# An antibody Fv against a Vibrionaceae MmcQ-like protein

The site on this MmcQ-like protein from Vibrionaceae mixes charge with grease. Its helices and loops carry many carboxylates, interspersed with leucines, a valine and a phenylalanine. A binder has to cover the nonpolar groups without stripping water from acids it cannot pair with. All structures and outcomes here come from computational prediction, and none has been tested in an assay.

Target: MNNLQLAKFLDTFVSAESGYPFGPEALVYKVKGKMFAILAMREGREYVTLKVVPEDGEVLTSQFNDITPGYHTNKRHWITIYYPGDVEDGLIEDLCERSYELVVKKLPKSQQATLGV

Starting design: VH: DVQLQESGPSLVKPSQTLSLTCSVTGDSFSIGVWSWIRKFPGNRLEYMGFVSFRGRTSYNPSLKSRISITRDTSKNQYYLDLNSVTTEDTATYYCANRNLPYWGQGTLVTVSA VL: DIVLTQSPATLSVTPGNSVSLSCRASQSVSNFLHWYQQKSHESPRLLIKYATQSLSGIPSRFSGSGSGTDFTLSINSVETEDFGMYFCQQNKGLPSTFGGGTKLEIK

Here is the predicted structure of the unmutated complex.
Amino acid sequence: MNNLQLAKFLDTFVSAESGYPFGPEALVYKVKGKMFAILAMREGREYVTLKVVPEDGEVLTSQFNDITPGYHTNKRHWITIYYPGDVEDGLIEDLCERSYELVVKKLPKSQQATLGV
Amino acid sequence: DVQLQESGPSLVKPSQTLSLTCSVTGDSFSIGVWSWIRKFPGNRLEYMGFVSFRGRTSYNPSLKSRISITRDTSKNQYYLDLNSVTTEDTATYYCANRNLPYWGQGTLVTVSA
Amino acid sequence: DIVLTQSPATLSVTPGNSVSLSCRASQSVSNFLHWYQQKSHESPRLLIKYATQSLSGIPSRFSGSGSGTDFTLSINSVETEDFGMYFCQQNKGLPSTFGGGTKLEIK
Repeated sequence: MNNLQLAKFLDTFVSAESGYPFGPEALVYKVKGKMFAILAMREGREYVTLKVVPEDGEVLTSQFNDITPGYHTNKRHWITIYYPGDVEDGLIEDLCERSYELVVKKLPKSQQATLGV
Repeated sequence: DVQLQESGPSLVKPSQTLSLTCSVTGDSFSIGVWSWIRKFPGNRLEYMGFVSFRGRTSYNPSLKSRISITRDTSKNQYYLDLNSVTTEDTATYYCANRNLPYWGQGTLVTVSA
Repeated sequence: DIVLTQSPATLSVTPGNSVSLSCRASQSVSNFLHWYQQKSHESPRLLIKYATQSLSGIPSRFSGSGSGTDFTLSINSVETEDFGMYFCQQNKGLPSTFGGGTKLEIK
């Protein structure tokens, strides 16, 4: 996995929009104005920061060397995944989809309906 | 802590479908990747495939036309269906988490006329 | 498929001695290589994940080394409860595959 490959995957998400609201160093993915993924680099390593249920975040960070609590985000509700590392591409993609779902679930019902989810 | 338990028939006739259930207890079902693995007589292990917590599947190509792995998140269960079995499908079947250290106890399934 | 070749097929050892078990992959699996112990009538037990990572509850005499294609499970000062089958597994390529196993037995 690398940031280019993951960005191509995230571009397929319904109503996903990307940009650089914090400057050129971090590519942020939003759905209906809410962040669900942040792609960046730290100390030569590419990473993605994703929303999680806190209990799931505790399991993931304990099981994988390359998953940490969210960098520059709420550490209970976000995780950071570094790559390449011990997290398989398919699992990274599944966690991206879960992050998107968690964000969509918190949207007003009228907005959820427009996403066809 | 995660526990996995296989259930299903111990005897299946040739040409029928082998259907097994794995019941998962513990905290990680919501984010797990759930596998079926079998051990043949003679101690050969074969990875059959997986289903993720998102429903993403991957099947061993040797089984792809015959295998289906599905899940029911409301029951914390996932399933194996193996179609058109032969005596060569006789094995001990395990459910296991792909990314964590958890395996079921295994269930022997014999395919015999 | 990525073939994992384990050697030796059988390893006889006196308790108290140290041993090394080999697993070689037909192509690089990076660190996506796991080691299991399986005793008669039991499920496989994960000993080492991601080539080198120890798990809670596994005796410290078990250690893993290697990356890419050459991997080793080391057992320092073998105990009588260590006898049984040992398997390596790779999760880099699809499908995941297992080695043919090494039987560890008392000399």

Numbering runs sequentially along each chain and follows no antibody scheme. Each step is compared with the working design, the best one so far.

## CDR-H2 and its neighbours

Step 1 changes VH S to L at position 28 and VH R to T at position 54, and is predicted to be strongly deleterious. VH S28, in CDR-H1, only grazes target V59, while VH R54, in CDR-H2, lies against target D94 and forms salt bridges with E97 and E101. Threonine cannot keep those bridges, but the variant has no reliable pose and the two effects cannot be separated.

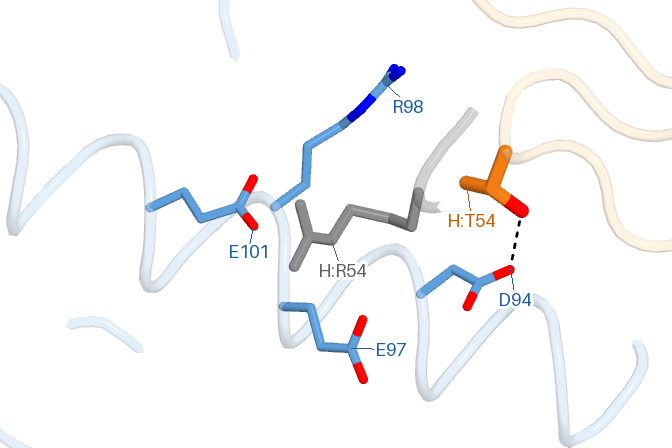
VH R to T at position 54 near target D94, E97, R98 and E101, with the old side chain gray, the new one orange and the target blue. These views use one predicted model apiece and draw its polar contacts as dashes; the discussion ignores those that don't recur across predictions.

In step 2, VH L to F at position 100 is also predicted to be strongly deleterious. This CDR-H3 leucine rests against target Q63. With phenylalanine no dependable binding mode emerges, perhaps because the larger, rigid ring does not fit.

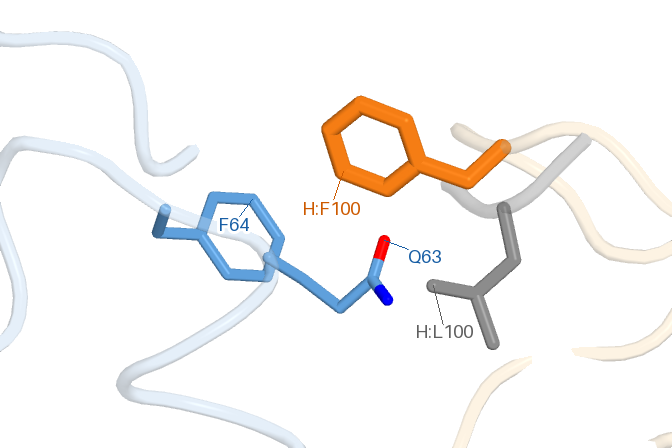
VH L to F at position 100, beside target Q63 and F64.

Step 3 makes VH R to T at position 54 alone, and the prediction is deleterious. Threonine hydrogen-bonds to target D94 but gives up both salt bridges, and the pose shifts. VH R56 gains a bridge to target E93, while VH S30 loses its hydrogen bonds to target D56 and R98 and VH S52 loses its bond to D94. In this background, the arginine seems to help hold the Fv in register.

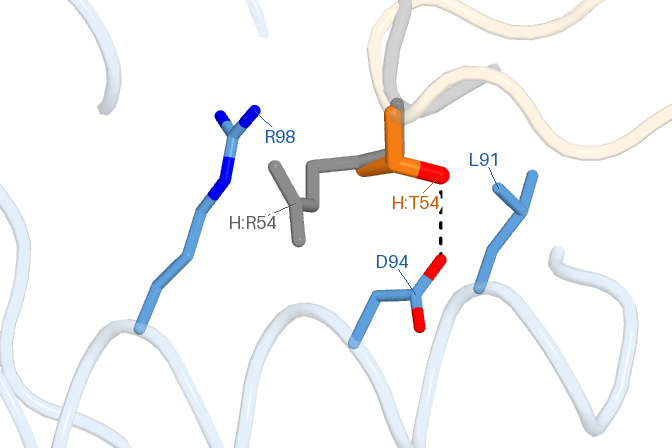
VH R to T at position 54, with target L91, D94 and R98.

Step 4 pairs VH F to Q at position 53 with VL Y to F at position 50, a combination predicted to be highly deleterious. VH F53 covers target D94, L95 and R98, and VL Y50, in CDR-L2, lies on target D86. One change removes an aromatic ring and the other a hydroxyl beside an acid. Either could explain why the pose becomes uncertain.

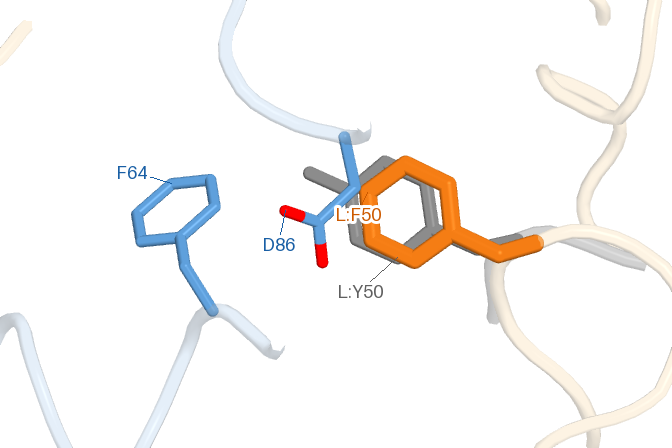
VL Y to F at position 50, near target F64 and D86.

## CDR-H3 and the target loops

For step 5, VH N to R at position 99 and VH P to T at position 101 are together predicted to be strongly deleterious. VH N99 contacts target F64, and VH P101 only brushes Q63. The variant cannot be placed reliably. Arginine may sit poorly against the aromatic ring, or losing proline may loosen CDR-H3.

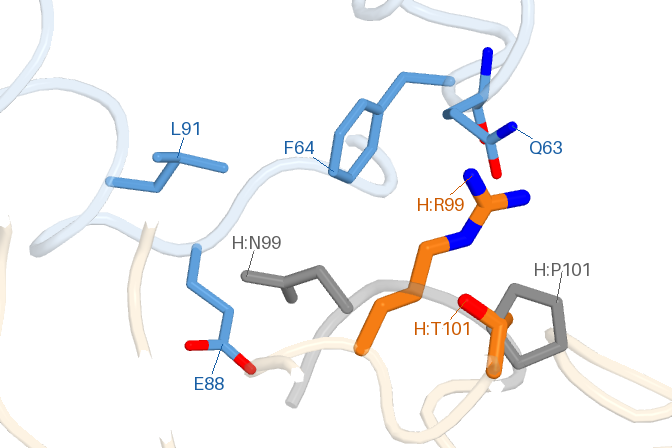
VH N to R at position 99 and P to T at position 101, with target Q63, F64, E88 and L91.

A strongly deleterious prediction follows in step 6, from VH S to E at position 28 with VH R to T at position 56. VH R56, in CDR-H2, hydrogen-bonds to the backbone of target G90 and forms a salt bridge with D94, whereas VH S28 hardly meets the target. No convincing pose remains. Removing a cation and adding an anion plausibly both work against so acidic a surface.

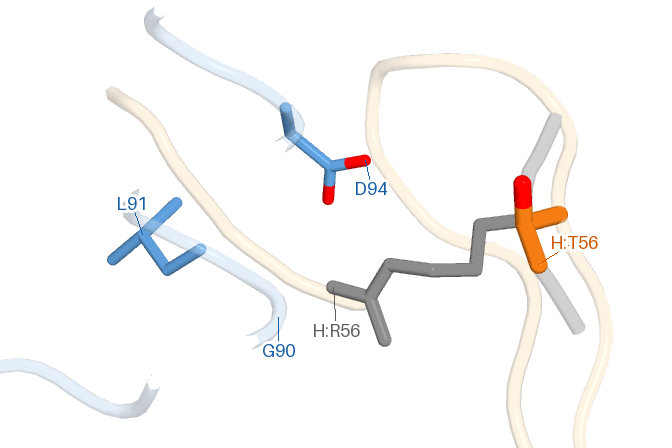
VH R to T at position 56, beside target G90, L91 and D94.

Step 7, VH N to Y at position 99, is predicted to be beneficial. Asparagine touches only target F64, but tyrosine packs against F64, E88 and L91 and hydrogen-bonds to E88. It appears to suit this mixed patch, offering a ring to the hydrophobic residues and a hydroxyl to the acid. In CDR-H1, VH F29 also gains contact with target V59, and VH S30 adds a hydrogen bond to target R98. This variant becomes the working design.

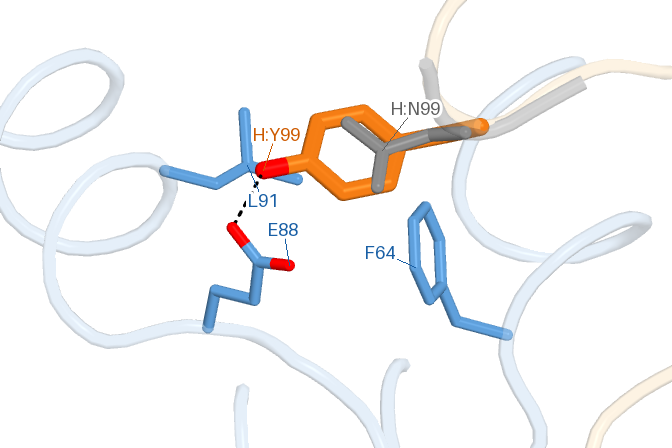
VH N to Y at position 99, with target F64, E88 and L91.

## Around target L60, L91 and D94

Step 8 combines VH I to Q at position 31 with VL N to D at position 91 and is predicted to be markedly deleterious. VH I31 packs against target D56 and L60, while VL N91, in CDR-L3, has no consistent contact. The pose is no longer trustworthy. A polar amide beside L60 or extra negative charge could be responsible.

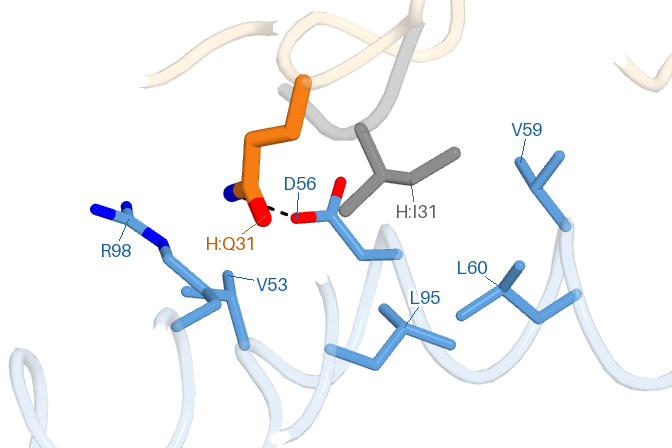
VH I to Q at position 31, among target V53, D56, V59, L60, L95 and R98.

VH S to K at position 52, step 9, is predicted to be strongly deleterious. Lysine replaces the serine's hydrogen bond to target D94 with a salt bridge, but the Fv moves. Despite some new contacts with target D56 and E97, VH F29 leaves target V59 and VH S30 loses both bonds to target R98. The long side chain probably reaches its partner at the expense of the surrounding fit.

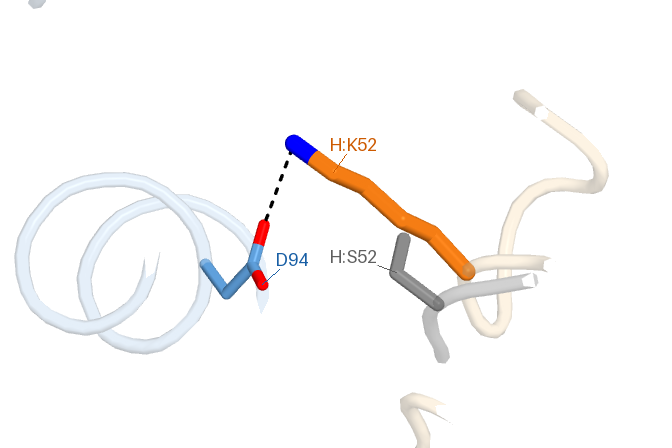
VH S to K at position 52, next to target D94.

Step 10 tries VH S to H at position 52, again with a strongly deleterious prediction. Histidine could in principle donate the same hydrogen bond to target D94, yet it yields no reliable complex. Together with lysine, this suggests there is room only for a small residue.

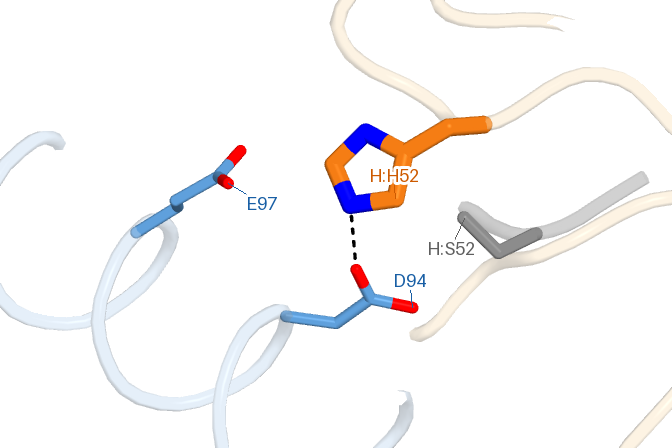
VH S to H at position 52, near target D94 and E97.

In step 11, VH Y to S at position 99 is predicted to be highly deleterious. Serine keeps a hydroxyl but is too short to span target F64, E88 and L91 as tyrosine does, and the pose is left unresolved. The ring's bulk and reach appear to matter.

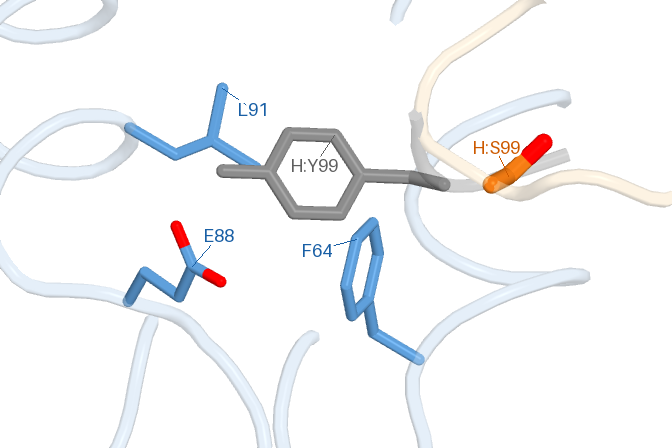
VH Y to S at position 99, with target F64, E88 and L91.

Step 12 changes VH S to N at position 30 and VH F to Y at position 53, which is predicted to be strongly deleterious. VH S30 bonds to target D56 and R98 through both side chain and backbone, and VH F53 lies on target D94, L95 and R98. No credible pose is found. Both replacements add bulk, and either may crowd these closely fitted positions.

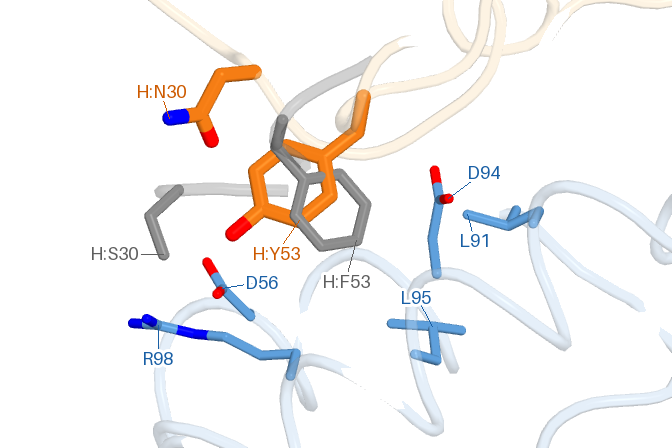
VH S to N at position 30 and F to Y at position 53, with target D56, L91, D94, L95 and R98.

The pair in step 13, VH R to L at position 56 and VL Y to M at position 50, is predicted to be severely deleterious. In the working design, VH R56 bonds to target D94 and the G90 backbone, and VL Y50 bonds to the backbone of target D86. Neither new side chain can donate such hydrogen bonds, which may be why the variant has no dependable pose.

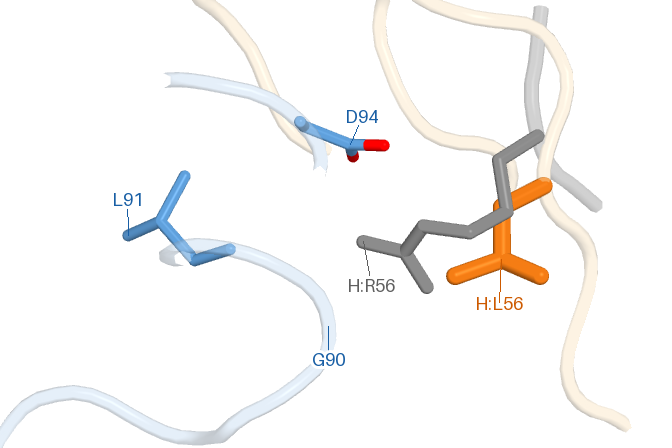
VH R to L at position 56, beside target G90, L91 and D94.

## CDR-H1 and CDR-H2 across the helices

Step 14 applies VH S to L at position 28 and VH R to T at position 54, and is predicted to be beneficial. Like the serine, VH L28 only grazes target E55. VH T54 gives up the salt bridges to target E97 and E101 but hydrogen-bonds to D94 and keeps touching E97. VH F53 gains contact with target L91, while VL F32 loses contact with D86.

These are the changes of step 1, and only VH Y99 differs in the background. The tyrosine may anchor the pose well enough to make the arginine dispensable. Neither change is isolated here, and both are carried into the working design.

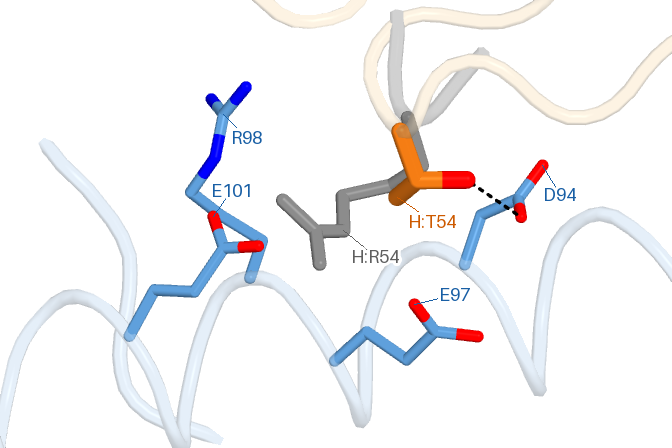
VH R to T at position 54, with target D94, E97, R98 and E101.

With VH I to L at position 31, step 15 is predicted to be strongly deleterious. Leucine keeps the contacts with target D56 and L60 and adds L95 and R98, and VH F29, VH F53 and VL F32 gain contacts too. These contacts do not explain the result.

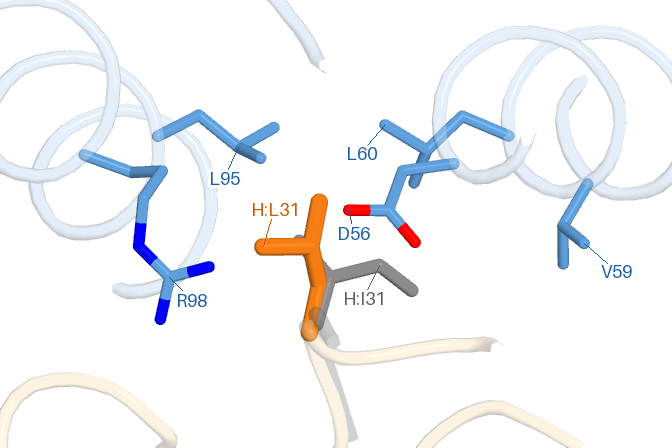
VH I to L at position 31, among target D56, V59, L60, L95 and R98.

## What the target wants

The best design comes from step 14 and carries VH L28, T54 and Y99. It is predicted to be far better than the start, with a confidently modelled interface.

Final design: VH: DVQLQESGPSLVKPSQTLSLTCSVTGDLFSIGVWSWIRKFPGNRLEYMGFVSFTGRTSYNPSLKSRISITRDTSKNQYYLDLNSVTTEDTATYYCANRYLPYWGQGTLVTVSA VL: DIVLTQSPATLSVTPGNSVSLSCRASQSVSNFLHWYQQKSHESPRLLIKYATQSLSGIPSRFSGSGSGTDFTLSINSVETEDFGMYFCQQNKGLPSTFGGGTKLEIK

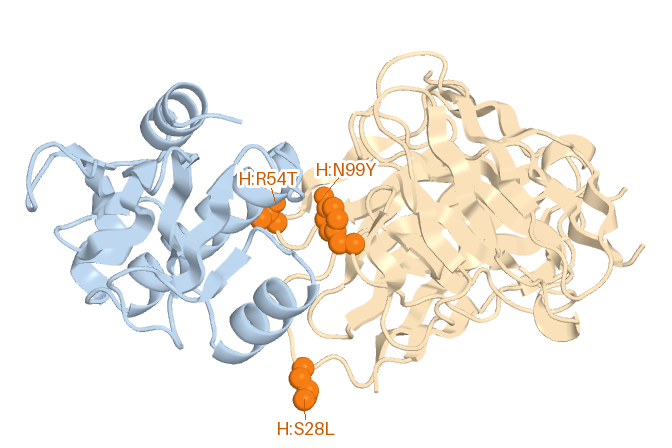
The whole final complex, with the target pale blue, the binder pale orange and side chains that differ from the start as orange spheres.

The predictions favor tyrosine at VH 99, covering target F64 and L91 while bonding to E88. They favor isoleucine at VH 31 against target L60, leucine at VH 100 against V59 and Q63, and a small donor at VH 52 for D94. Threonine at VH 54 also serves D94, but is favored only alongside VH Y99 and L28.

VH S30, F53 and R56 and VL Y50 supply a small hydroxyl, a nonpolar ring, a cation and an aromatic donor. They look worth keeping, though they are changed only in pairs. Two untested contacts persist from the start: VH R98 with target E88, and VL K49 with the Q63 backbone.

The predictions argue against bulk at VH 52 and 100, serine at VH 99, and probably added acids. Even on this acidic site, a new salt bridge is no guarantee of improvement, and a change that fares poorly in one background can deserve another try once the interface is better anchored.